A minibinder on the sheet of a DUF4251 domain-containing protein

The surface this binder covers is a sheet of strands, an adjoining loop rich in basic residues and a short helical stretch near the end of the target chain. The target is a DUF4251 domain-containing protein from Chitinophagaceae, and the binder is a pair of helices, 64 residues in all.

Target sequence: MKPFYSGLVVCLILTQSASAQQHLQVEQQAEPKAAVFTKYPGKFEIDADQLQRVFSANIKDSVTIQLSRNHQFKGVVLDKVQQSPNVTSINIRSAQFSGAMMHLSLNTAPDADQPIRGRIIHPRKGDVMVLTKEDKKYFLVKEEQQFFLAE

Starting binder: DKILKILIKIYENVQKMFKNKMKKLSEKGDDDNEEEDEEFLRFFFRLDDDLREAIDYVKKKAKQ

In silico complex, binder last:
């Protein structure tokens, strides 16, 4: 069943395109149920070195990521995948926010614009934090109800 | 050029599909389906990473 997800996604994309054009405003009325990341600021700078160290962890390791002076992410490594020669990804189950997961990817290519990418998501609460890079600094930014595509 | 436009459109639709799935999950509230949620998130993240890597590759080729 899992190998067929890519085919299912393509079919859903086609249906979504027709629907999304007319119902963008209807999607807006779906309010978040409860914010999980309420004690995190809407945007704050993080230490990229702390994120990079996470990629040395092994599956089932407990990790503590010091995101900033006042904010930590604690969790357990669920999986770690070498997606391509230069890209490694890791998924971490939150120990602090039951049901939330952090995903990180590391691109070691020398010309990568954003070597570390990531999100923290609680799917049942609809809360999303997105890792962004501005100049040479990384930030975690709250995403309310949509995923932004940088351009 | 045309390939890049198609990839970006696919990526946007995948993001919308994911948002819609999260909306549906949040309407159900907290139940004991954490394993399903984790499998869904892992699937989404894999797809998101693959699409971003494809988009980045096509952008690099266009710059050469």
């Amino acid at each position: 069943m899992k190998p067929f997800y890519s085919g299912l996604v393509v079919c859903l994309i086609l249906t979504q395109s027709a629907s999304a054009q007319q119902h963008l405003q209807v999607e807006q009325q779906a309010e978040p149920k409860a914010a999980v990341f309420t004690k995190y600021p809407g945007k704050f700078e993080i230490d990229a070195d702390q994120l990079q160290r996470v990629f040395s962890a092994n599956i089932k390791d407990s990790v503590t990521i010091q995101l900033s002076r006042n904010h930590q992410f604690k969790g357990v490594v669920l999986d770690k995948v070498q997606q391509s020669p230069n890209v490694t990804s890791i998924n971490i189950r939150s120990a602090q926010f039951s049901g939330a997961m952090m995903h990180l990817s590391l691109n070691t290519a020398p010309d990568a614009d954003q070597p570390i990418r990531g999100r923290i998501i609680h799917p049942r609460k609809g809360d999303v934090m997105v890792l962004t890079k501005e100049d040479k600094k990384y930030f975690l930014v709250k995403e309310e109800q949509q995923f932004f595509l940088a351009e | 050029d045309k390939i890049l436009k198609i990839l970006i459109k696919i990526y946007e639709n995948v993001q919308k599909m994911f948002k819609n799935k999260m909306k549906k999950l949040s309407e159900k509230g907290d139940d004991d389906n954490e394993e399903e949620d984790e499998e869904f998130l892992r699937f989404f993240f894999r797809l998101d990473d693959d699409l971003r890597e494809a988009i980045d590759y096509v952008k690099k080729k266009a710059k050469q």

All structures and effects on binding described here come from computation rather than measurement.

At the outset, the binder's first helix lies along the target's P123, R124 and F147, while its second crosses the sheet over M101, H103 and I121. Each candidate makes substitutions in the best design so far, initially the starting binder, and is compared with it.

The first candidate changes F to L at position 45 and R to Q at position 52, with no appreciable change in predicted binding. The smaller L45 keeps the target's H103 and R119 but loses M101 and I121. Q52 replaces a positive charge near the target's R117 with a hydrogen bond, so the two effects may offset each other. The starting binder stays.

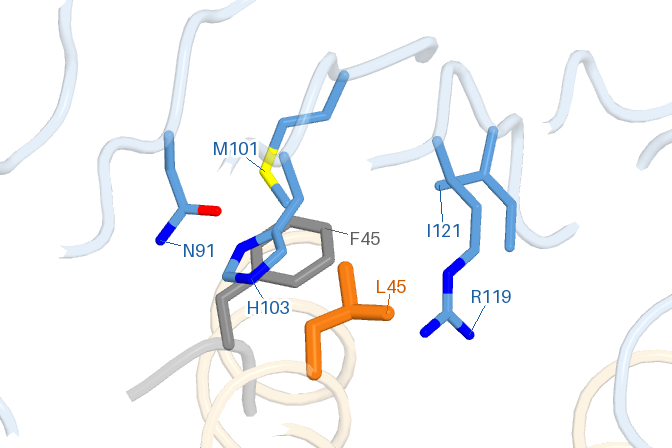
F to L at position 45 beside the target's M101, H103, R119 and I121, with the old side chain gray, the new one orange and target residues blue. Dashes in these pictures mark polar contacts in a single prediction; the text goes by what most predictions agree on, which may be fewer bonds.

Changing S to A at position 26 and D to E at position 37 is predicted to diminish binding. E37 preserves the salt bridge to the target's R124 but lies less closely against it, and A26 gives up a faint contact with that loop. The binder's L25 also leaves P123 and R124, suggesting a looser hold on the loop.

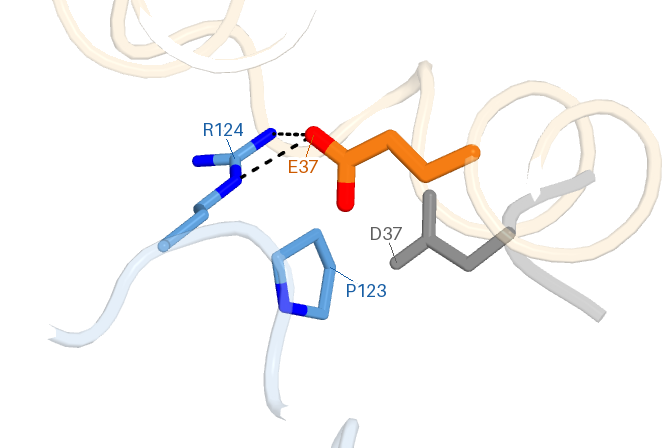
D to E at position 37, with the target's P123 and R124.

L to Y at position 25 with E to L at position 38 gives a predicted loss. Y25 retains the target's R124 but not P123. L38 still lies against the target's L78 and M101, but has no charge to pair with R93. Either substitution could be responsible.

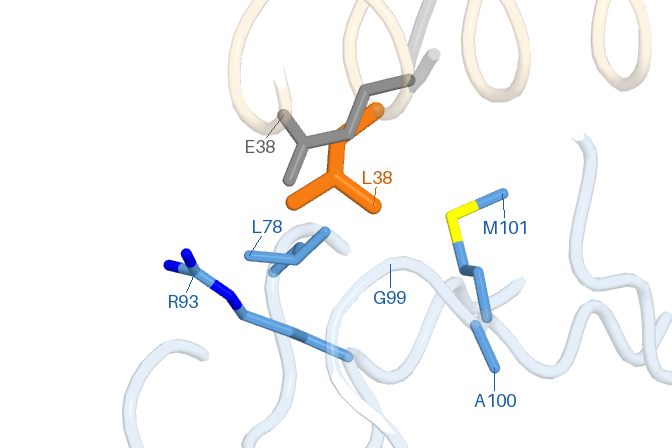
E to L at position 38, near the target's L78, R93 and M101.

Predicted binding holds level with K to F at position 16 and E to H at position 53. Position 16 makes no lasting contact in either form, while H53 trades a hydrogen bond to the target's S84 for contact with V87. Neither is kept.

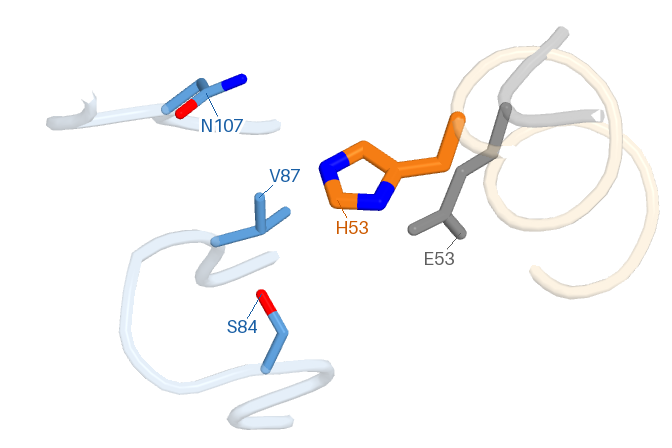
E to H at position 53, with the target's S84 and V87.

N to A at position 20 and L to T at position 47 leave predicted binding much the same and are set aside. Position 20 stays clear of the target. T47 loses the leucine's contact with the target's V9, which is either dispensable or offset by new hydrogen bonds to Q83 as the binder shifts.

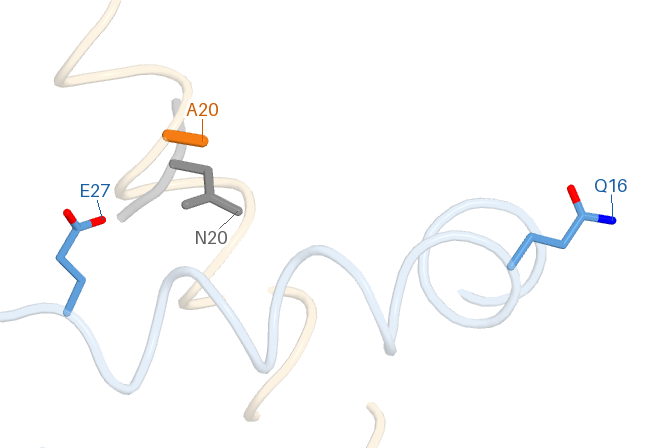
N to A at position 20, with the target's Q16 and E27.

D to R at position 50 together with E to V at position 53 is predicted to boost binding. R50 maintains a hydrogen bond to the target's Q83, and V53 leaves S84 for V87, a natural nonpolar partner. The binder resettles, and its D49 gains a hydrogen bond to the target's S89. Histidine also reached V87 without a gain, so that contact alone may not be the explanation. This becomes the best design so far.

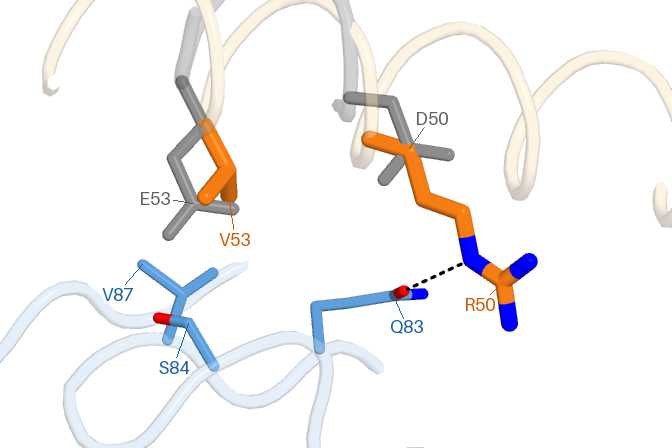
D to R at position 50 and E to V at position 53, beside the target's Q83, S84 and V87.

A large predicted loss follows D to L at position 49 and R to E at position 52. The aspartate hydrogen-bonds to the target's Q83, S89 and H103, whereas leucine can only rest against Q83 and V87. E52 removes the like charge near the target's R117 but finds no stable partner. Losing the polar network is the likelier cause.

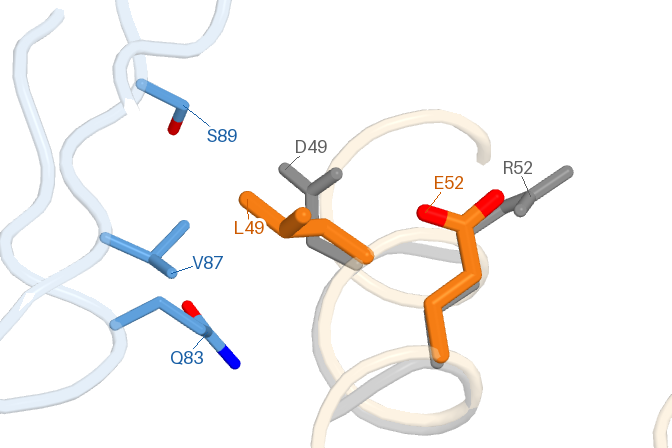
D to L at position 49 and R to E at position 52, with the target's Q83, V87 and S89 and the old binder laid onto the new pose.

With K to E at position 16 and D to S at position 32, predicted binding hardly moves. Neither position engages the target consistently, before or after, and the pair is not retained.

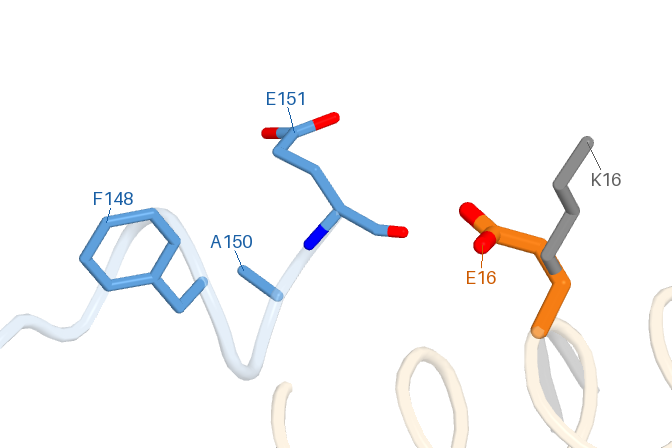
K to E at position 16, with the target's F148, A150 and E151.

E to N at position 34 plus L to D at position 41 is predicted to diminish binding sharply. No reliable placement of the binder emerges, so the new contacts are unknown. Beforehand, E34 hydrogen-bonds to the target's S98, and L41 covers M101 and P123. A carboxylate would plausibly be costly on that nonpolar patch.

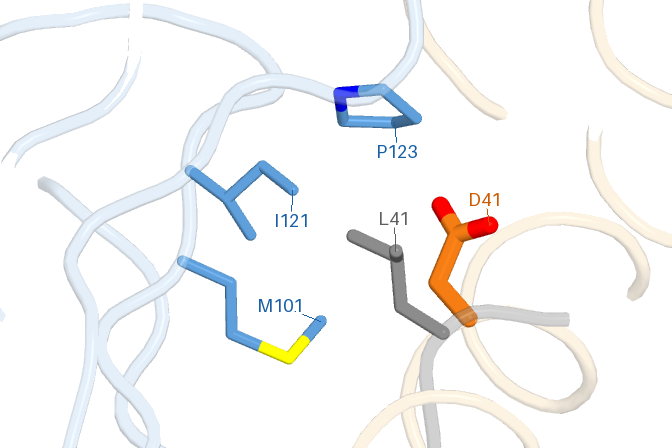
L to D at position 41, with the target's M101, I121 and P123.

Substituting K to R at position 19 and K to D at position 28 is neutral for predicted binding, and neither is adopted. Like the lysines they replace, R19 only grazes the target around F147 and D28 only brushes R124, without forming a salt bridge.

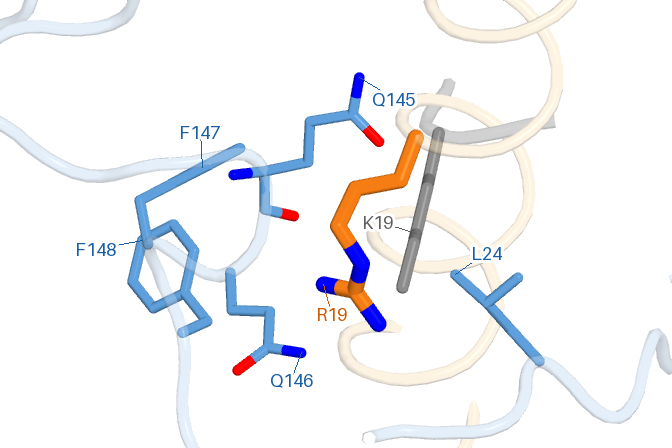
K to R at position 19, near the target's Q145, F147 and F148.

L to A at position 25 and K to R at position 59 bring a large predicted loss. Position 59 remains marginal to the target's E151. A25 makes a backbone hydrogen bond to the target's R124 but loses the leucine's side-chain contact with P123 and R124. Both alanine and tyrosine give up P123 in weaker candidates, which suggests that leucine's fit matters.

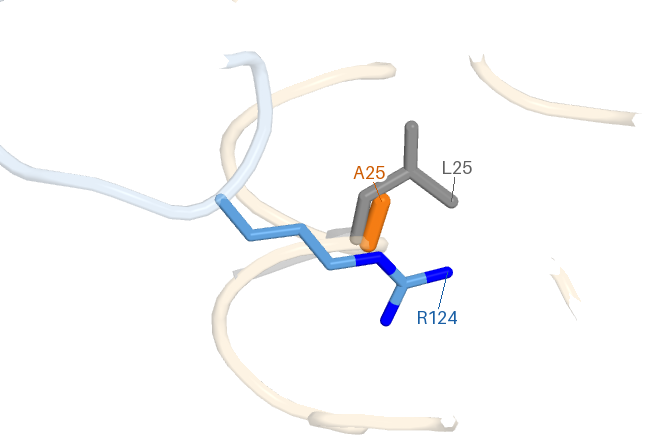
L to A at position 25, with the target's R124 and the old binder laid onto the new pose.

D to N at position 31 and E to G at position 34 produce neither a predicted gain nor a loss, and are dropped. Position 31 still skims the target's R124, and G34 forfeits the hydrogen bond to S98. That bond appears expendable, pointing to aspartate at position 41 as the source of the earlier large loss.

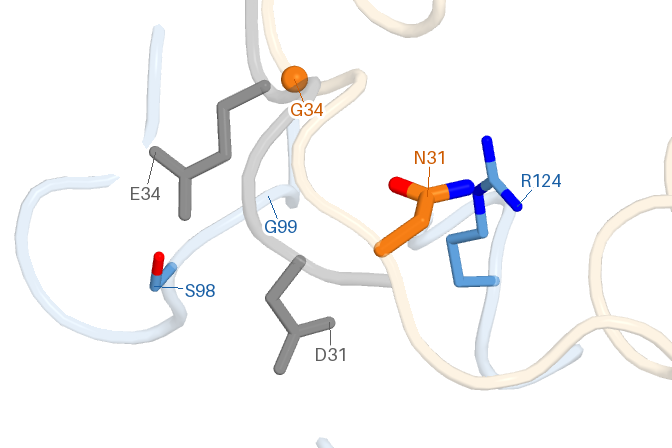
D to N at position 31 and E to G at position 34, with the target's S98, G99 and R124.

The candidate with Q to M at position 15 and F to Y at position 45 shows a predicted loss. M15 loses contact with the target's F148. The hydroxyl-bearing Y45 hydrogen-bonds to the backbone of the target's M101, but its ring leaves R119. The added bond evidently does not make up for the contacts surrendered.

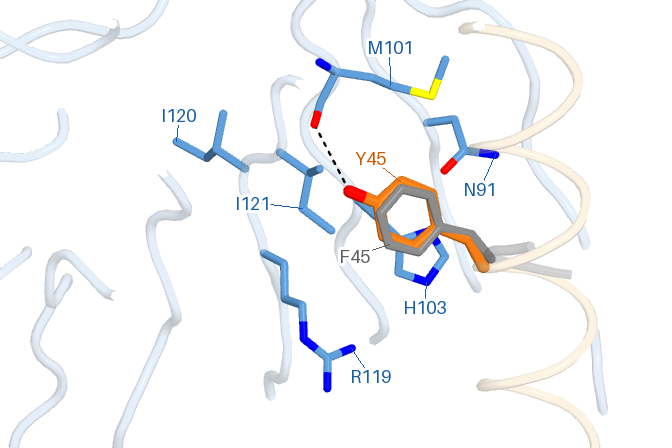
F to Y at position 45, among the target's M101, H103, R119 and I121.

F to V at position 45 with K to S at position 60 is predicted to diminish binding greatly. V45 touches the target's M101 and H103 but neither R119 nor I121, and S60 loses a salt bridge to D111. Since leucine was tolerated in an earlier pairing, valine may simply be too short, though the lost bridge could contribute.

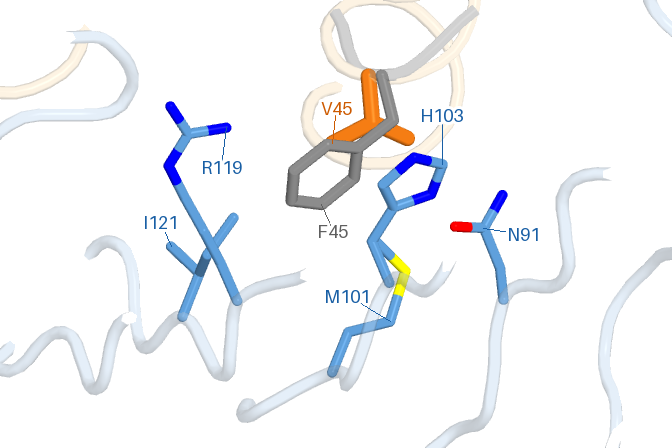
F to V at position 45, among the target's M101, H103, R119 and I121.

For M to W at position 22 and D to E at position 49, the result is a predicted loss. W22 keeps the target's I121 and P123 and adds Q145 and F148, but both it and the binder's F18 lose F147. The longer E49 hydrogen-bonds only to the target's H103, hinting that the original network depends on length as well as charge.

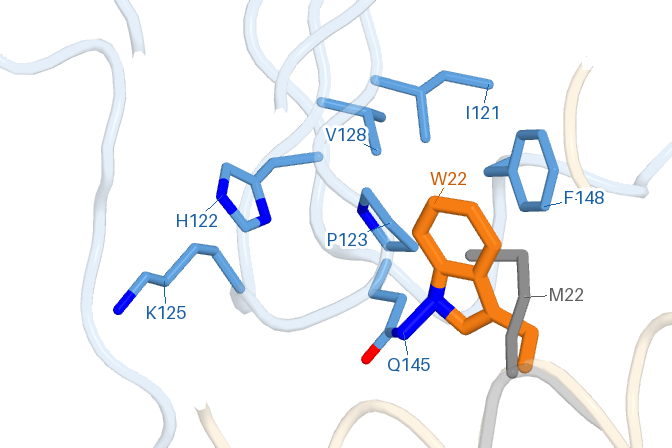
M to W at position 22, with the target's I121, P123, Q145 and F148 and the old binder laid onto the new pose.

K to R at position 19, paired with D to A at position 48, leaves predicted binding essentially unchanged. R19 settles against the target's F148, while A48 loses a salt bridge to R119. That bridge seems optional, although other contacts rearrange and may compensate. The best design so far stands.

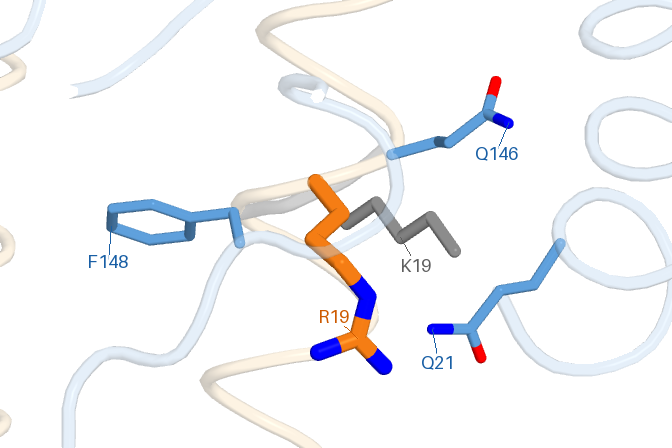
K to R at position 19, with the target's Q146 and F148 and the old binder laid onto the new pose.

M to I at position 22 and S to R at position 26 yield a predicted gain. I22 keeps only the target's P123, losing I121 and F147. Where serine scarcely reaches the loop, R26 lies along the target's R124 and K125 and hydrogen-bonds to the backbone of H122, K125 and G126. Arginine can donate to several carbonyls at once, which probably explains how it suits a positively charged loop. Both substitutions are carried forward.

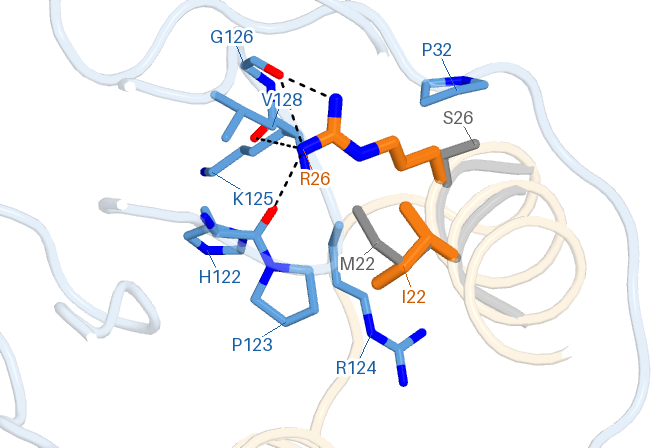
S to R at position 26 and M to I at position 22, with the target's loop from H122 to G126 and the old binder laid onto the new pose.

Changing K to E at position 28 and R to L at position 46 is predicted to boost binding. Both original residues make only slight contact. E28 forms a salt bridge with the target's R124, which the shorter aspartate did not manage in an earlier design. L46 lies against the target's D79 and V81, and its backbone hydrogen-bonds to Q83, where the binder's R50 also gains contact. Either could supply the gain, and this becomes the best design so far.

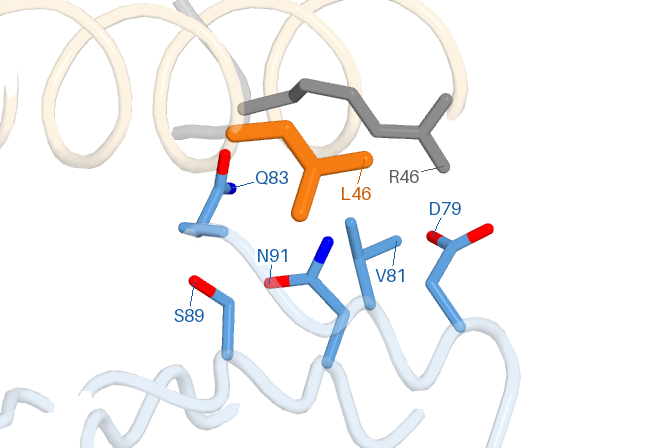
R to L at position 46, with the target's D79, V81 and Q83 and the old binder laid onto the new pose.

K to R at position 19 with D to E at position 31 makes no real difference to predicted binding. Position 19 swaps the target's F148 for L149, and E31 rests on R124 without adding a salt bridge. Neither is kept.

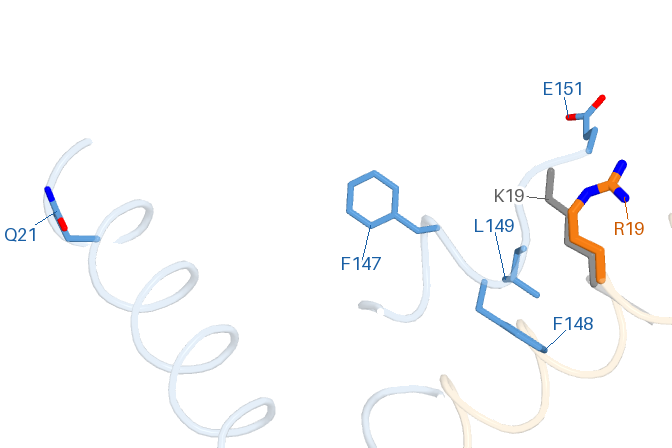
K to R at position 19, near the target's F147, F148 and L149.

The best design overall carries I22, R26, E28, L46, R50 and V53. It shows a large predicted gain over the start, and its interface is modelled with confidence.

Final binder: DKILKILIKIYENVQKMFKNKIKKLREEGDDDNEEEDEEFLRFFFLLDDRLRVAIDYVKKKAKQ

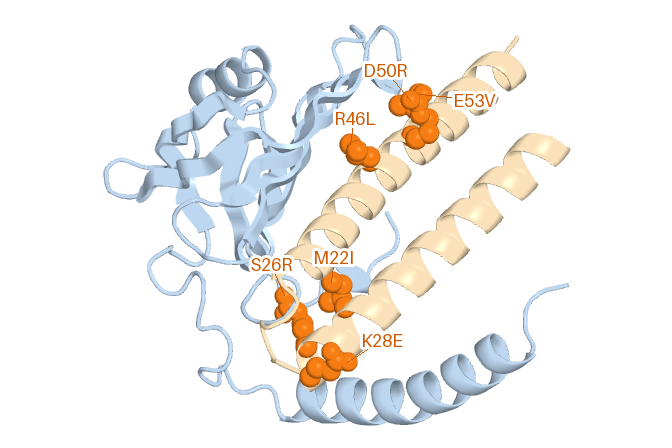
The final complex, with the target pale blue, the binder pale orange and side chains that differ from the start as orange spheres.

Because substitutions come in pairs, individual preferences remain inferences. On the sheet, the predictions favor a nonpolar center: binder L41 over the target's M101 and P123, and F45 across M101, H103, R119 and I121, with leucine a possible alternative at 45. Alongside, they favor L46 against the target's V81, V53 against V87, a short acidic D49 bonded to S89 and H103, and R50 bonded to Q83.

At the target's basic loop, the predictions favor binder L25 against P123 and R124, a long hydrogen-bond donor such as R26 reaching the backbone, and acidic E28 and D37 pairing with R124. They also favor retaining the binder's E38 opposite the target's R93. Binder positions 16, 19, 20, 31, 32 and 34 appear tolerant. The predictions argue against a charge at 41, alanine or tyrosine at 25, valine or tyrosine at 45, and a longer or nonpolar side chain at 49.